# Side-chain swaps in a minibinder against a bacterial ABM domain protein

The target is a bacterial ABM domain-containing protein, and the binder is a 71-residue minibinder.

Target sequence: MSGISKTVVSLQPGKMEEVTKFIDTQAHLVTELEGIIGFAVAVTGTDEVTIIGVYENTKSAEAASATVQKVFSEMAPLMAAPPDRGVYSGVWFGK

Starting binder sequence: DRARFNIPVVRSIRKFANANPELREIVEFALDPDDPDEGFVSATDEVLEAFRKLAKDDPKAQFFLRALQAQ

This is the structural model for those sequences.
Amino acid sequence: MSGISKTVVSLQPGKMEEVTKFIDTQAHLVTELEGIIGFAVAVTGTDEVTIIGVYENTKSAEAASATVQKVFSEMAPLMAAPPDRGVYSGVWFGK
Amino acid sequence: DRARFNIPVVRSIRKFANANPELREIVEFALDPDDPDEGFVSATDEVLEAFRKLAKDDPKAQFFLRALQAQ
């Protein structure tokens, strides 16, 4: 079974544009995290984004936590709260 | 000493502090009477030290400590 990360990020008011531009600069992570298959970012609220990461296994998803936390520390001034990240076992279906 | 934040940040600090008995007893919150979108969080030496102790093992506490110190 694959590892799936779900990270909910609460933003300070009016920061969505800045946050989405910053996340755009991070697209290269698809090729740099051990075991990563891909990730998606959804706008899930007025001041909220949710990031789904797909990994070969849960071990790879857990191991990515330290790197992901460093990326979020660069976004911290735009956030209203610490990121809420969980790792789950699951399946995904690509083309 | 008080740190000033927009309301969403004040709320998230309050939620975190209320979940931690040591913080809950010493952290104080107020609205800014001149700006409805802003509030204050107590940033006394006692409050900052309590956050530092938690931040050794808790990334959420580290996030909030950095926010308090930036004020």
């Amino acid at each position: 079974m694959s590892g799936i990360s779900k990270t909910v990020v609460s933003l300070q008011p009016g920061k969505m544009e800045e946050v989405t531009k910053f996340i755009d600069t991070q697209a290269h992570l698809v090729t740099e995290l051990e075991g990563i298959i891909g990730f998606a970012v959804a706008v899930t609220g007025t001041d909220e984004v949710t990031i789904i990461g797909v990994y070969e296994n849960t071990k790879s998803a857990e191991a990515a936590s330290a790197t992901v936390q460093k990326v979020f520390s660069e976004m911290a001034p735009l956030m209203a709260a610490p990121p809420d990240r969980g790792v789950y076992s699951g399946v995904w279906f690509g083309k | 000493d008080r740190a000033r934040f927009n309301i969403p940040v004040v709320r998230s600090i309050r939620k975190f502090a209320n979940a931690n008995p040591e913080l809950r007893e010493i952290v104080e919150f107020a609205l800014d009477p001149d700006d409805p979108d802003e509030g204050f969080v107590s940033a006394t030496d006692e409050v900052l030290e309590a956050f530092r102790k938690l931040a050794k093992d808790d990334p959420k506490a580290q996030f909030f400590l950095r926010a308090l110190q930036a004020q």

The site combines two stretches of the target: a loop carrying Gln12 and Pro13, and a segment running from helical Ala76 into the loop from Met79 to Pro82. The starting binder meets it with Asn6 on strand 1, Pro8, Val9 and Ser12 on helix 1, and Lys60, Phe63 and Phe64 on helix 4.

All structures here are predicted, and the binding outcomes are computed from their interfaces rather than measured. Each round makes one swap in the baseline, the best design so far, and is judged against it.

## Round 1: S12N

Binder Ser12 hydrogen-bonds to the backbone of target Ala80 and rests against Ala81. With asparagine in its place, predicted binding is much weaker.

The variant has no reliable docked arrangement, so its contacts cannot be read. Asparagine can also form hydrogen bonds, but its larger amide probably fits poorly so close to the target backbone. Ser12 stays.

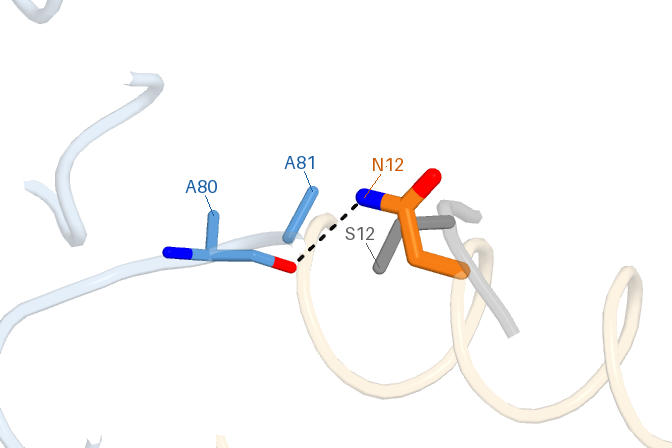
S12N beside target Ala80 and Ala81, with the old side chain in gray, the new one in orange and target residues in blue. Only one of the repeated predictions is pictured each time, with dashes for its possible hydrogen bonds; some don't hold up in repeat predictions, and the text doesn't count them.

## Round 2: N6T

Threonine replaces binder Asn6, which hydrogen-bonds to target Gln12 from strand 1. Computed binding goes down sharply.

The binder's placement becomes uncertain. Threonine carries its polar group closer to the main chain and may be unable to reach Gln12. The baseline keeps Asn6.

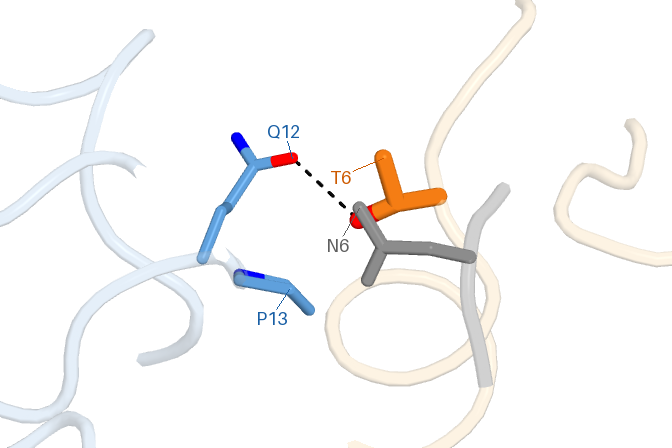
The N6T swap with target Gln12 and Pro13.

## Round 3: S12T

This swap puts threonine at binder Ser12, the partner of target Ala80 and Ala81. Predicted binding is greatly reduced.

No dependable complex emerges, even though the hydroxyl is preserved. Taken with S12N, this suggests a space too tight for even an added methyl group. The starting design remains the baseline.

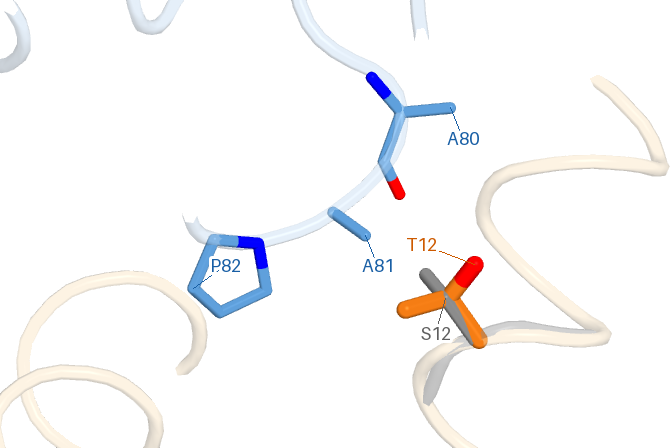
S12T laid onto the earlier design's pose, near target Ala80, Ala81 and Pro82.

## Round 4: A67K

Binder Ala67, on helix 4, has no consistent contact with the target. When it becomes lysine, predicted binding is stronger.

Lys67 hydrogen-bonds to the backbone of target Ala76 and Met79, where a helix gives way to a loop. Helix ends often leave carbonyl oxygens exposed, and a long side chain tipped with an ammonium group is likely well suited to reach them. A67K joins the baseline.

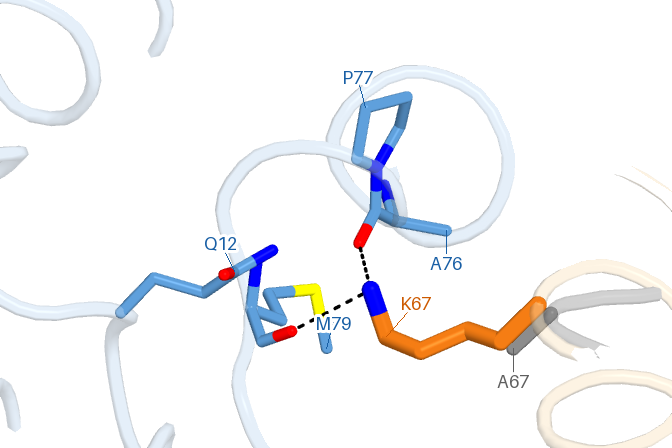
A67K with target Gln12, Ala76, Pro77 and Met79.

## Round 5: V9A

On helix 1, binder Val9 lies against target Gln12 and Ala80, and this round trims it to alanine. Computed binding goes down steeply.

The prediction cannot settle on a bound position. Losing two methyl groups probably leaves a gap where valine bridges the two target loops. Val9 is retained.

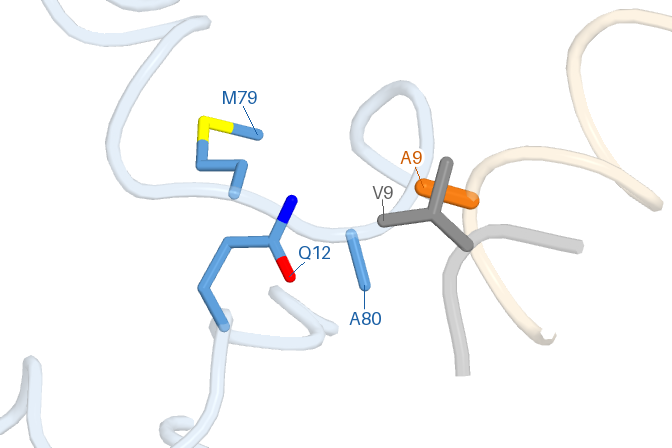
V9A near target Gln12, Met79 and Ala80.

## Round 6: K67Q

Glutamine takes the place of binder Lys67, which bonds to the backbone of target Ala76 and Met79. Predicted binding is reduced.

Gln67 bonds to the same backbone partners. Elsewhere, binder Asn6 gains packing against target Gln12, while binder Phe63 loses a contact with target Ala80 that it has in the baseline. A neutral amide may attract the carbonyls less than a charged amine does, though the altered packing could also matter. Lysine stays.

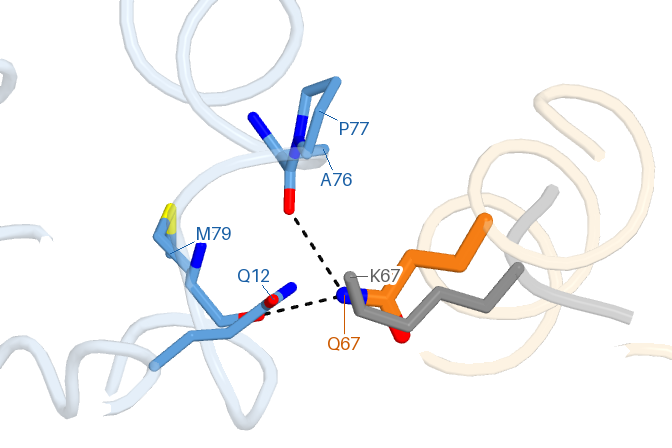
K67Q alongside target Gln12, Ala76, Pro77 and Met79.

## Round 7: F63I

Binder Phe63 nestles against target Ala76 and the whole run from Met79 to Pro82. With isoleucine here, predicted binding is far weaker.

The modelled complex is too uncertain to interpret. Isoleucine is also hydrophobic, but its compact, branched shape probably cannot cover the surface spanned by the flat ring. The swap is dropped.

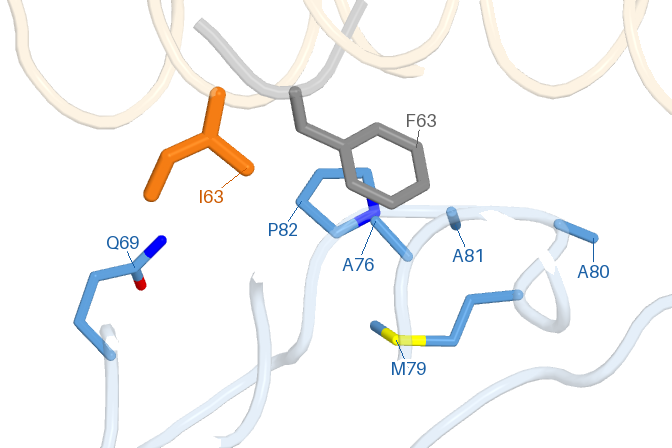
F63I overlaid on the earlier design's pose, with target Gln69, Ala76 and Met79 through Pro82.

## Round 8: F64L

Leucine replaces binder Phe64, whose target partner is Pro82. Computed binding goes down.

Leu64 still touches Pro82, but neighboring binder Phe63 loses contact with target Ala80. Aromatic faces pair well with proline rings, and Phe64 may also help hold its neighbor in position. The baseline keeps phenylalanine.

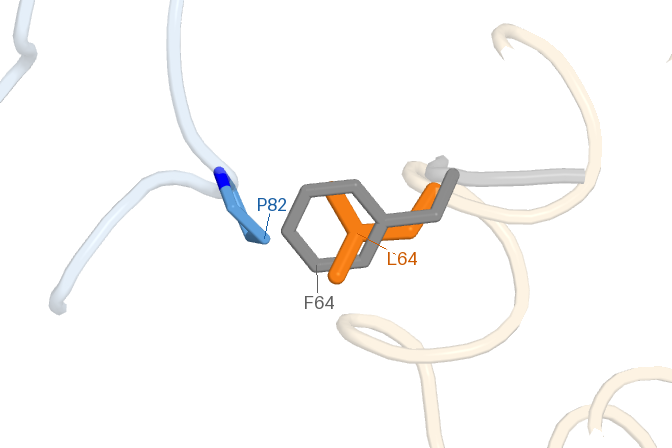
F64L next to target Pro82.

## Round 9: V9F

Binder Val9, in contact with target Gln12 and Ala80, grows to phenylalanine. Predicted binding is weaker.

Phe9 keeps Ala80 but loses Gln12. Binder Pro8 also parts from target Pro13, and binder Ser12 loses both its hydrogen bond to Ala80 and its contact with Ala81. The bulky ring appears to prop helix 1 away from the target, so valine stays.

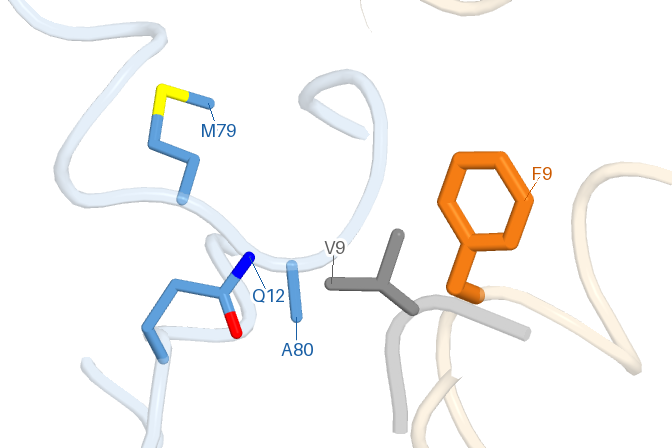
V9F with target Gln12, Met79 and Ala80.

## Round 10: K67L

This round exchanges binder Lys67, the hydrogen-bond donor to target Ala76 and Met79, for leucine. The swap reduces predicted binding.

Leu67 leans on target Pro77, but its side chain cannot form hydrogen bonds. The new nonpolar contact apparently does not repay their loss. Lys67 is kept.

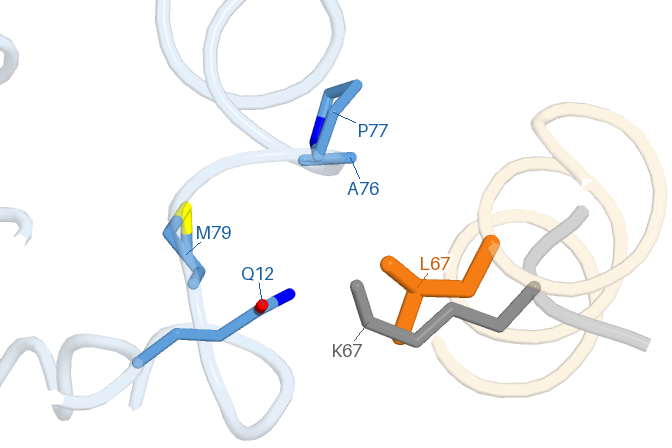
K67L beside target Gln12, Ala76, Pro77 and Met79.

## Round 11: V9H

Histidine goes in at binder Val9, which spans target Gln12 and Ala80. Computed binding goes down by a wide margin.

There is no trustworthy pose to inspect. Histidine is larger and more polar than valine, and may be hard to bury here without a hydrogen-bond partner. The baseline does not change.

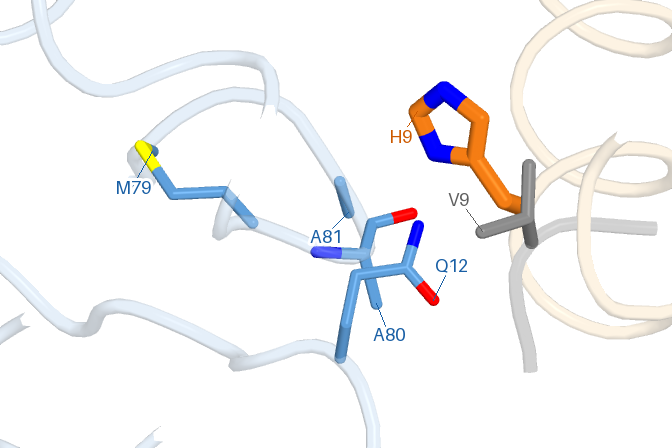
V9H near target Gln12, Met79, Ala80 and Ala81.

## Round 12: V9M

Binder Val9, set against target Gln12 and Ala80, becomes the longer, flexible methionine. Predicted binding is much reduced.

The binder is no longer placed with any certainty, which suggests that hydrophobicity alone is insufficient and that valine's short, branched shape matters. The contacts do not explain why the larger phenylalanine fares less badly. Val9 remains.

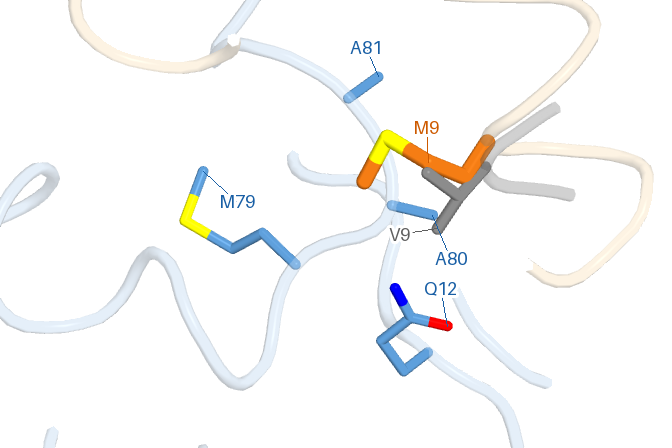
V9M with target Gln12, Met79, Ala80 and Ala81.

## Round 13: K67Y

Tyrosine replaces binder Lys67, which reaches the backbone of target Ala76 and Met79. The result is far weaker predicted binding.

The variant finds no convincing position on the target. Tyrosine can donate a hydrogen bond, but its rigid ring probably cannot follow the path of a flexible chain and may crowd the site. The baseline retains lysine.

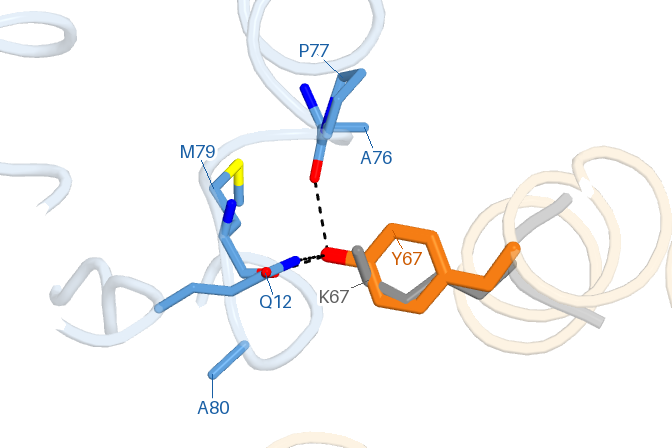
K67Y among target Gln12, Ala76, Pro77, Met79 and Ala80.

## Round 14: I26V

Binder Ile26 sits on helix 2 and makes no lasting target contact. Shortening it by one carbon to valine improves predicted binding.

Val26 is also away from the interface, so contacts do not explain the gain. A subtle change in the binder's internal packing is one possibility. I26V is carried forward with A67K.

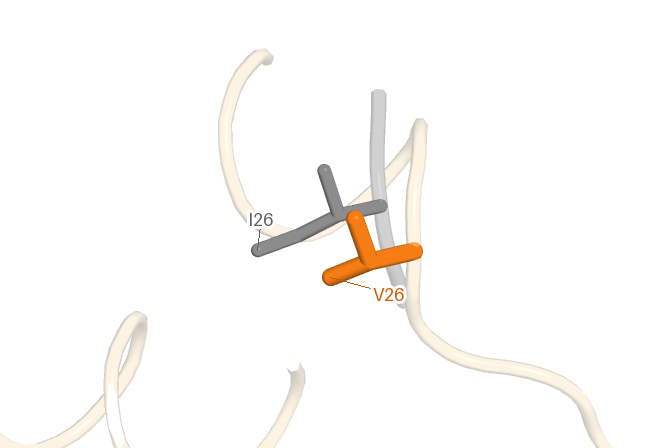
I26V in the binder, with no target residue close enough to be drawn.

## Round 15: K60D

Binder Lys60 touches target Pro82 from helix 4, and aspartate both shortens the side chain and reverses its charge. Computed binding goes up.

Asp60 touches the same proline and gains no new partner, leaving the cause unclear. The shorter side chain may give up less freedom on binding, or its charge may suit this part of the binder helix. K60D enters the baseline.

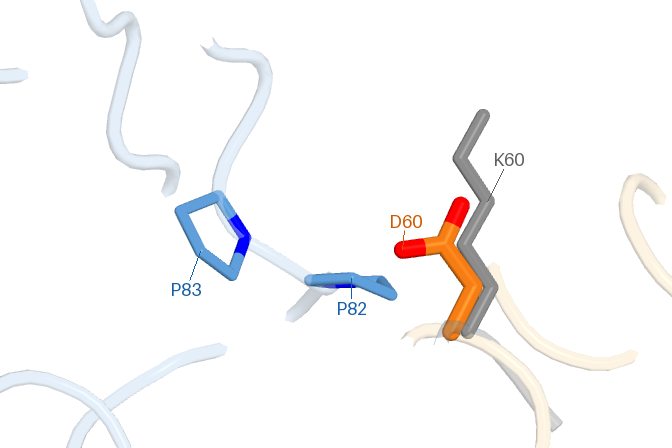
K60D beside target Pro82 and Pro83.

## Round 16: F63V

Valine is swapped in for binder Phe63, which covers target Ala76 and Met79 through Pro82. Predicted binding is sharply reduced.

As with isoleucine, no well-defined complex results. Both swaps suggest that a small, branched side chain cannot substitute for the broad aromatic face. Phe63 stays.

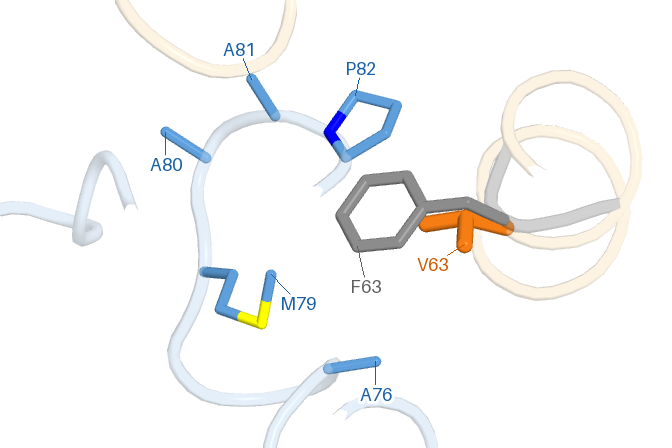
F63V placed on the earlier design's pose, with target Ala76 and Met79 through Pro82.

## Round 17: D60F

Binder Asp60, resting against target Pro82, changes to phenylalanine. Computed binding goes down heavily.

The bound arrangement is unresolved. Binder Phe63 and Phe64 already meet Pro82, and another rigid ring may not fit where slender lysine and small aspartate do. Asp60 is kept.

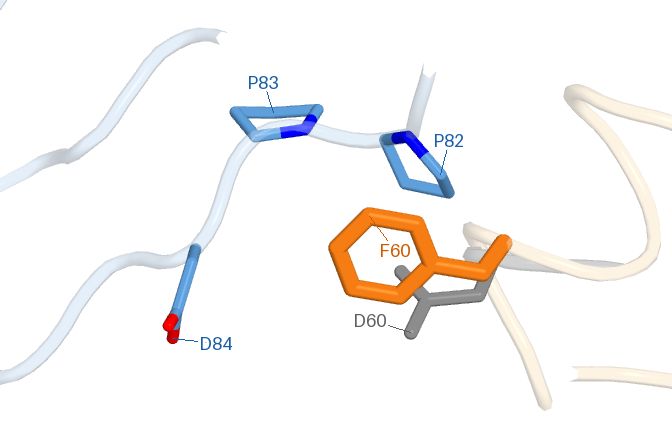
D60F laid onto the earlier design's pose, near target Pro82, Pro83 and Asp84.

## The resulting design: I26V/K60D/A67K

The best design of the series carries I26V/K60D/A67K. Its predicted binding is much stronger than that of the start, and its interface is modelled with confidence.

Final binder sequence: DRARFNIPVVRSIRKFANANPELREVVEFALDPDDPDEGFVSATDEVLEAFRKLAKDDPDAQFFLRKLQAQ

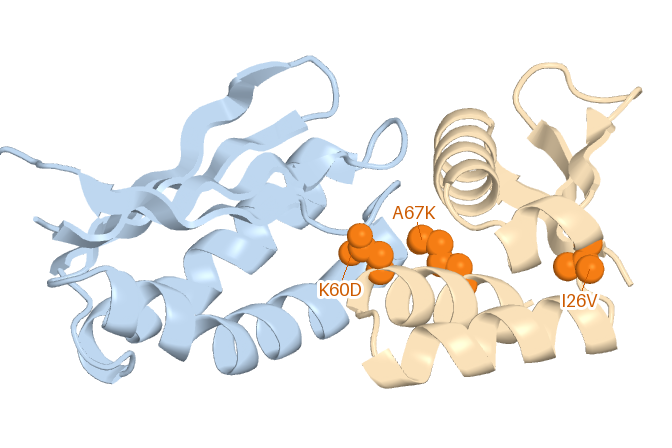
The whole final complex, with the target in pale blue, the binder in pale orange and the I26V/K60D/A67K side chains as orange spheres.

## What this target wants from a binder

The predictions favor close packing over the target's alanines and prolines, together with hydrogen bonds to its exposed backbone. On binder helix 4, that means an aromatic Phe63 across target Ala76 and Met79 through Pro82, with Phe64 also on Pro82. Position 67 does best with lysine, a long, charged donor to the backbone of target Ala76 and Met79.

The other half of the interface favors compact side chains. Binder Val9 bridges target Gln12 and Ala80, binder Ser12 bonds to the Ala80 backbone, and binder Asn6 offers an amide to Gln12. In the final design, Asn6 and the unvaried Pro8 both touch target Pro13. Binder Asp60 and Val26 are also preferred, for reasons the contacts leave open.

The swaps to avoid, by these predictions, are aliphatic replacements at 63 or 64, added bulk at 12, threonine at 6, and aromatic rings at 60 or 67. Glutamine and leucine also fall short at 67, and at position 9 every alternative tried, smaller or larger, gives weaker predicted binding than valine.